Fitting an antibody to a DUF4298 protein

An aspartate sits at the start of a helix in this DUF4298 domain-containing protein from Oligella, right beside a glutamate. That acidic pair lies in the middle of the site facing our binder, an antibody Fv. Every structure and change in binding described here comes from computation, not from measurement.

Target: MEQQFKHIKQMEHILNQMNELMETLRTTHAQWAEVQADYDALVSYYGSAQWHADNEAYDRGELPKDLPCGVLSEDAVFNLIAEQQAVAVEFVKLGAEILSK

Starting design: VH: EVQLVESGGALVQPGRSLRLSCAASGFRIEIRRMHWVRQAPGKGLEWVSGISSINGKTGYADSVKGRFTISRDNAKNSLYLQVNSLRAEDTALYYCVKMARMLLGGRRLASYFDYWGQGTLVTVSS VL: DIVMTQFPLSLPVTPGEPASISCRSSQSLLYFFGVNLLDWYLQKPGQSPQLLIYLASYRLSGVPDRFSGSGSGTDFTLKISRVEAEDVGVYYCMQNYGDPTFGQGTRLEIK

Binder residues carry HC for heavy chain or LC for light chain, numbered sequentially along each chain. Residues with neither label belong to the target.

At the start, the first HC loop reaches Y58, D59 and the acidic pair, E74 and D75. The second meets D75 from another side, while the third HC loop and the first LC loop follow the helix from F78 to V89. Each mutant is compared with the baseline, the best design so far.

Problem: HC R33 forms a salt bridge with D75, and HC K98 grazes E74. What does HC R33Y+K98A do?

Solution: It ranks far worse, with no reliable bound structure. Removing positive charge near the acids or adding a bulky ring could be responsible, but the edits cannot be separated.

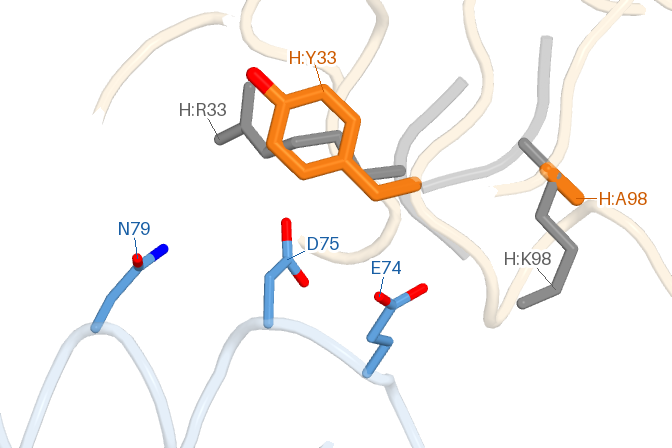
HC R33Y+K98A near target E74, D75 and N79, with old side chains gray, new ones orange and target residues blue. In every panel, a dashed line is a polar contact in that particular model; the description keeps to bonds found in a majority of the models.

Problem: HC I31 rests against Y58, L72 and S73, and HC I54 against D75 and A76. How does HC I31N+I54E fare?

Solution: Predicted affinity increases, and this becomes the baseline. HC N31 gives up Y58 and L72 but retains the backbone hydrogen bond with E74. HC E54 adds a hydrogen bond to N79, and the backbone of HC R101 gains one to E74. Polar contacts plausibly suit this polar patch.

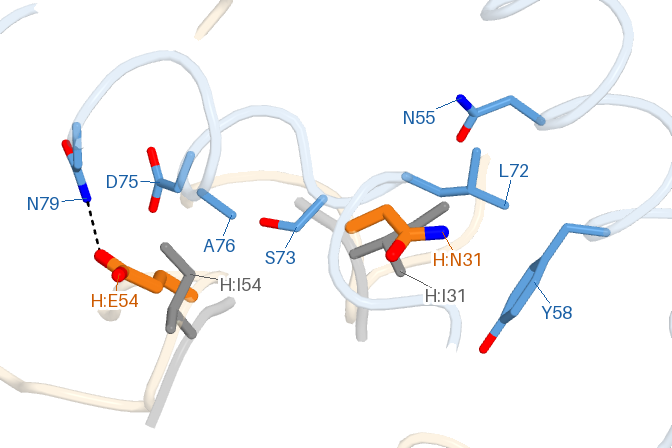
HC I31N+I54E with target Y58, L72, S73, D75, A76 and N79.

Problem: HC R28 lies against Y58 and D59, HC E54 bonds to N79, and HC L103 touches I81. What about HC R28W+E54V+L103F?

Solution: This mutant ranks far worse and yields no dependable binding arrangement. Valine cannot make glutamate's hydrogen bond, and the larger rings may crowd the interface, though both explanations are guesses.

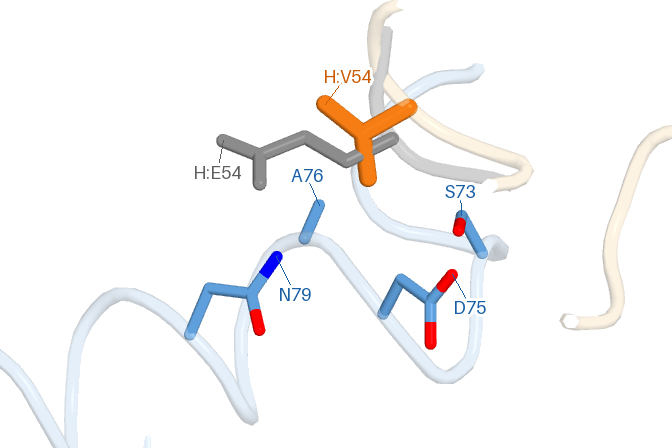
HC E54V with target S73, D75, A76 and N79.

Problem: LC Y31 brushes A82, and LC F33 leans on Q85. What happens with LC Y31I+F33W?

Solution: The pair is predicted to destabilize the complex. Neither new residue holds a steady contact, and neighboring LC F32 loses Q85 and A86. The loop's fit seems to depend on shape as well as hydrophobicity.

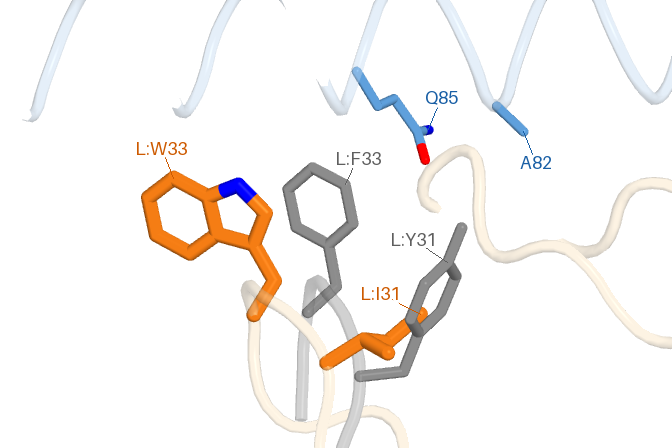
LC Y31I+F33W with target A82 and Q85.

Problem: HC R101 pairs with D75, packs against F78 and hydrogen-bonds to N79. LC F32 covers Q85, A86 and V89, while LC F33 touches Q85. Where does HC R101N + LC F32K+F33N land?

Solution: Predicted affinity decreases sharply. HC N101 hydrogen-bonds to E74 and D75, but the salt bridge and the N79 bond vanish, as does the bond from HC S52 to D75. LC N33 bonds to Q85, and LC K32 keeps only A86. The new bonds apparently cannot repay the lost charge and aromatic packing.

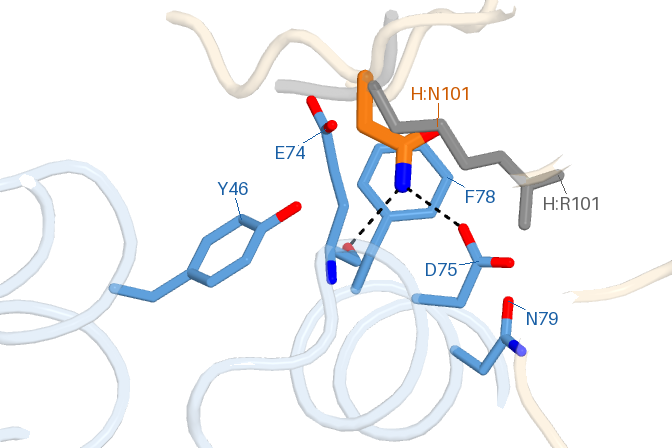
HC R101N with target E74, D75, F78 and N79.

Problem: HC R28 contacts Y58 and D59, HC N31 meets S73 and the E74 backbone, and HC G105 has no regular partner. What comes of HC R28L+N31R+G105P?

Solution: The ranking is essentially unchanged, so the baseline stays. HC L28 packs where the arginine did, and HC P105 stays clear of the target. HC R31 gains a salt bridge to D59, a hydrogen bond to N55 and packing on Y58. The contacts do not explain why this brings no net gain.

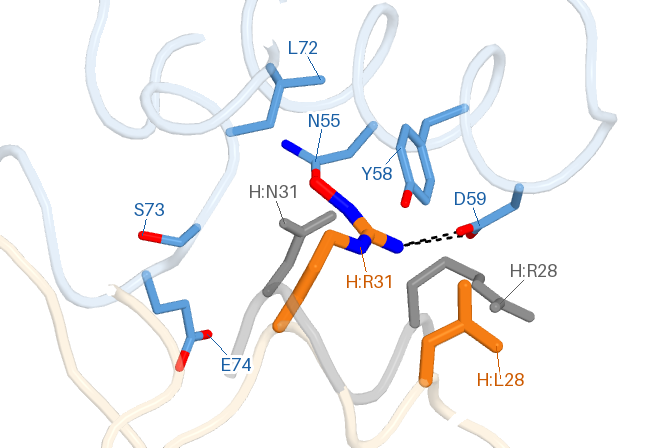
HC R28L+N31R with target N55, Y58, D59, S73 and E74.

Problem: HC R32 makes a salt bridge with E74, and HC R28 still sits by Y58 and D59. How does HC R28K+R32N compare?

Solution: It ranks worse. HC K28 preserves the old contacts, but HC N32 hardly reaches E74, and HC E54 slips off D75. Losing the charged partner for E74 is the likeliest cause.

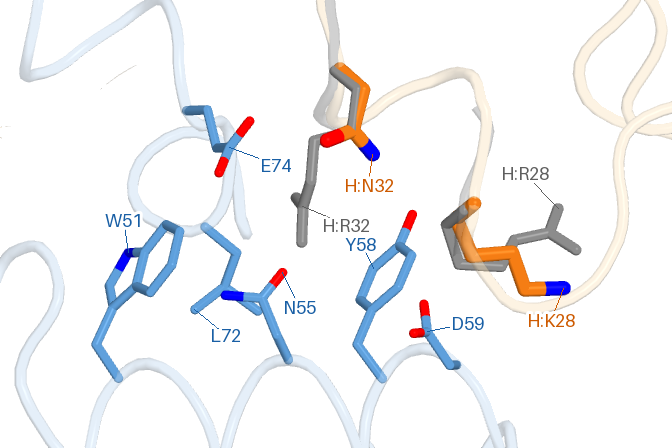
HC R28K+R32N with target Y58, D59 and E74.

Problem: HC R101 engages E74, D75, F78 and N79. HC M102 skims Y46 and F78, and LC Y31 skims A82. What is the effect of HC R101Q+M102W + LC Y31L?

Solution: These edits are predicted to destabilize the complex strongly. HC Q101 still packs against F78 but loses the salt bridge and the N79 bond. HC W102 adds no firm contact, LC L31 has none, and LC F33 leaves Q85. As with asparagine, a neutral amide looks like a poor substitute for HC R101.

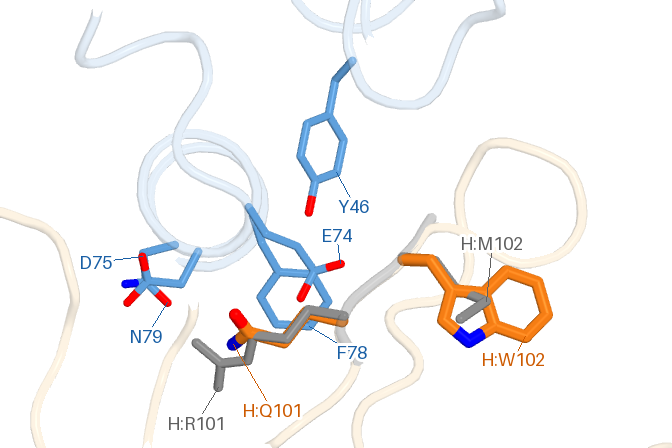
HC R101Q+M102W with target Y46, E74, D75, F78 and N79.

Problem: HC R32 pairs with E74, HC L109 nestles against F78, I81 and A82, and LC F32 spans Q85, A86 and V89. What follows from HC R32K+L109I + LC F32V?

Solution: The mutant ranks far worse, and no convincing complex emerges. Isoleucine and valine both branch close to the backbone, which may spoil the fit along the helix.

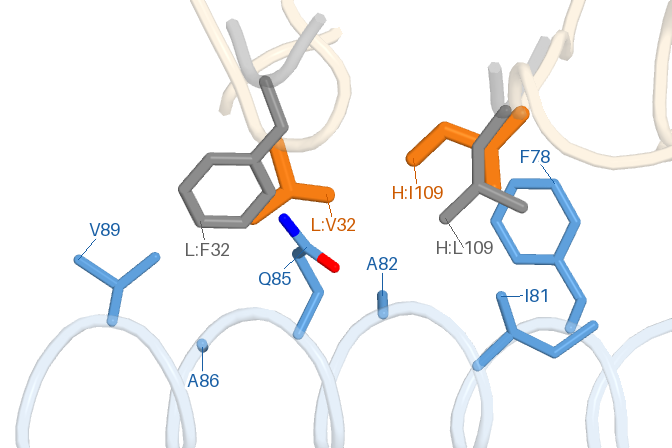
HC L109I + LC F32V with target F78, I81, A82, Q85, A86 and V89.

Problem: HC N31 touches S73 and the E74 backbone, while HC G105 and HC R108 make no lasting contact. What does HC N31R+G105P+R108K do?

Solution: Predicted affinity increases, giving a new baseline. HC R31 bridges to D59, bonds to N55 and packs along Y58, L72 and S73. LC F32 picks up A82 and LC F33 picks up I81, although HC S53 loses its bond to S73. Arginine suits this acidic, aromatic patch, but HC N31R+G105P also appeared in a neutral mutant. The difference here is having HC R108K in place of HC R28L, and HC K108 has no steady contact to account for it.

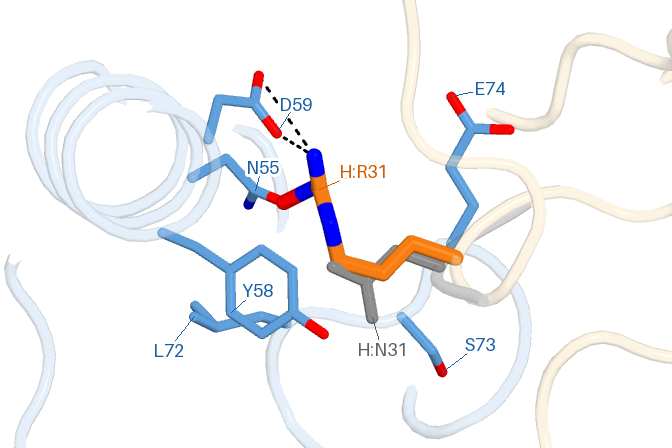
HC N31R with target N55, Y58, D59, L72, S73 and E74.

Problem: HC S52 hydrogen-bonds to D75, and HC A100 just reaches E74. What about HC S52D+A100F?

Solution: Predicted affinity holds about level, and the baseline stands. HC D52 puts negative charge beside D75, HC R33 loses its salt bridge, and HC F100 adds no real contact. The contacts would suggest a penalty, so this tolerance is unexplained.

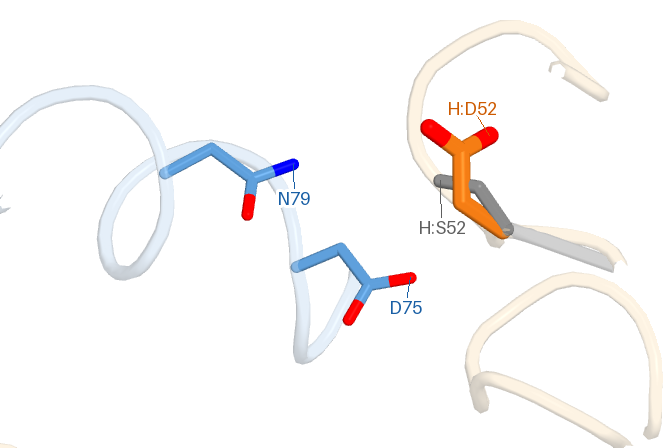
HC S52D with target D75 and N79.

Problem: HC R31 stretches from D59 to E74, HC L109 sits on F78, I81 and A82, and LC F32 on A82, Q85 and A86. How does HC R31G+L109I + LC F32I fare?

Solution: It ranks far worse, with no trustworthy bound model. Glycine removes a well-connected side chain, and the helix again faces two residues branched near the backbone. Any of these could contribute.

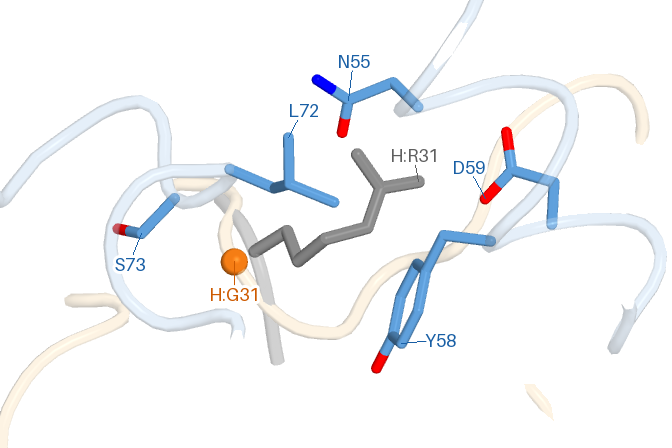
HC R31G with target N55, Y58, D59, L72 and S73.

Problem: HC E30 hydrogen-bonds to Y58, HC R32 pairs with E74, and HC A100 grazes that same glutamate. What happens with HC E30W+R32K+A100K?

Solution: The combination is predicted to stabilize the complex and becomes the baseline. HC W30 spreads over Y58, L72 and S73, while HC R28 and HC R31 cede Y58. HC K32 keeps the salt bridge, and HC K100 remains marginal. Broader packing and a more positive charge facing an acidic site may both help.

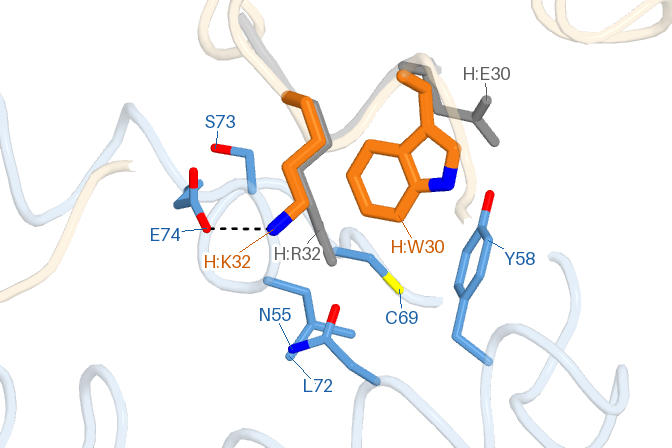
HC E30W+R32K with target Y58, L72, S73 and E74.

Problem: HC W30 covers Y58, L72 and S73, HC A110 brushes F78, and LC F32 lies on A82, Q85 and A86. Where does HC W30V+A110Y + LC F32Y land?

Solution: It ranks about the same and is not adopted. HC V30 scarcely touches Y58, but HC R31 returns there, perhaps compensating. HC Y110 stays peripheral, and LC Y32 reproduces the phenylalanine's contacts. The tryptophan appears dispensable.

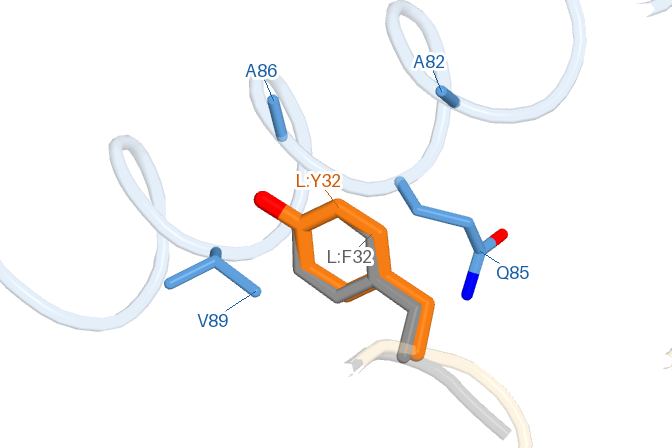
LC F32Y with target A82, Q85, A86 and V89.

Problem: HC R28 touches D59, HC R33 bridges to D75, and HC K100 lies just by E74. What comes of HC R28H+R33M+K100H?

Solution: Predicted affinity hardly moves, leaving the baseline in place. HC H28 hydrogen-bonds to D59, while HC M33 and HC H100 make only glancing contact. The HC R33 salt bridge again looks expendable, so its loss alone probably does not explain the HC R33Y+K98A result.

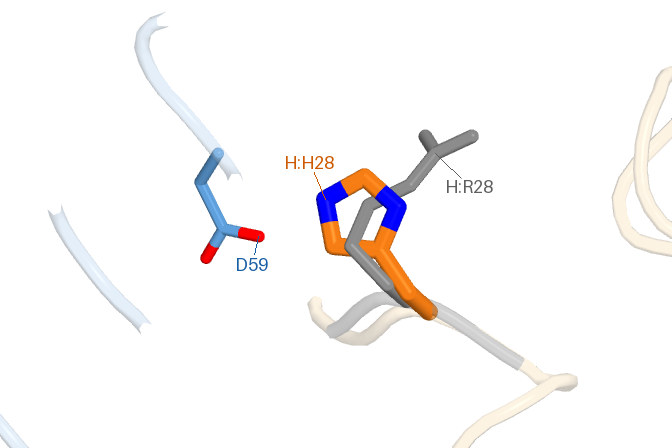
HC R28H with target D59.

Problem: HC R107 now forms a salt bridge with D40 and rests on V43. HC S111 skims F78, and LC F32 covers A82, Q85 and A86. How does HC R107H+S111K + LC F32Y compare?

Solution: Predicted affinity decreases. HC H107 loses D40 and barely reaches V43, although HC K111 packs against F78 and LC Y32 holds its place. Since the tyrosine was tolerated before, the lost salt bridge is the leading suspect.

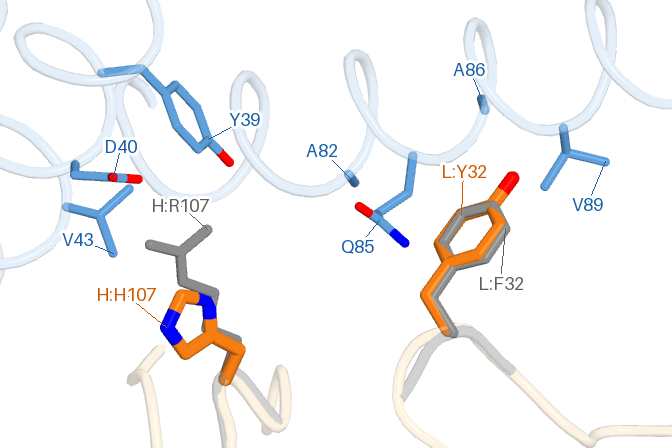
HC R107H + LC F32Y with target D40, V43, A82, Q85 and A86.

Problem: HC R28 rests on D59, HC S52 bonds to D75, and HC M102 skims Y46 and F78. What does HC R28L+S52T+M102E do?

Solution: It ranks better and becomes the baseline. HC L28 keeps D59, while HC T52 and HC E102 barely meet the target. Nearby, HC R31 regains Y58 and bonds to the L72 backbone, HC R33 packs against D75, and HC W30 leaves L72 and S73. The benefit may come from these neighbors resettling, but no single edit can be credited.

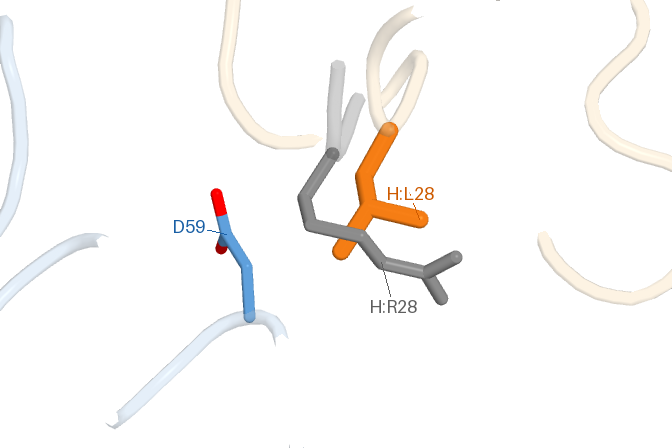
HC R28L with target D59.

That last mutant is the best overall and ranks far better than the start, with a confidently modelled interface. It carries HC R28L+E30W+I31R+R32K+S52T+I54E+A100K+M102E+G105P+R108K and the original LC.

Final design: VH: EVQLVESGGALVQPGRSLRLSCAASGFLIWRKRMHWVRQAPGKGLEWVSGITSENGKTGYADSVKGRFTISRDNAKNSLYLQVNSLRAEDTALYYCVKMKRELLPGRKLASYFDYWGQGTLVTVSS VL: DIVMTQFPLSLPVTPGEPASISCRSSQSLLYFFGVNLLDWYLQKPGQSPQLLIYLASYRLSGVPDRFSGSGSGTDFTLKISRVEAEDVGVYYCMQNYGDPTFGQGTRLEIK

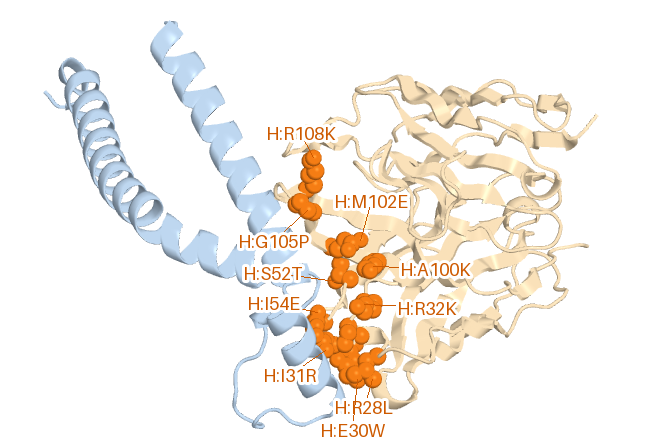
The final complex, with the target pale blue, the binder pale orange and side chains that differ from the start as orange spheres.

So what does this target want? The predictions favor long, positive side chains facing its acids: HC R101 at D75, arginine or lysine at HC 32 for E74, HC R31 at D59 and HC R107 at D40. HC R33 also pairs with D75 but seems replaceable. Polar HC S53 and HC E54 complete the hydrogen bonding around D75 and S73.

Along the helix, the predictions favor hydrophobic shape: HC L103 against Y46 and I81, HC L109 against F78, I81 and A82, phenylalanine or tyrosine at LC 32, and LC F33 beside I81 and Q85. HC 28, 30, 52 and 100 are more forgiving.

The mutants that rank poorly suggest avoiding neutral amides at HC 32 and 101, histidine at HC 107, isoleucine at HC 109, and nonaromatic residues at LC 31 and 32. Every mutant changed several positions, so these preferences remain inferences from computed outcomes.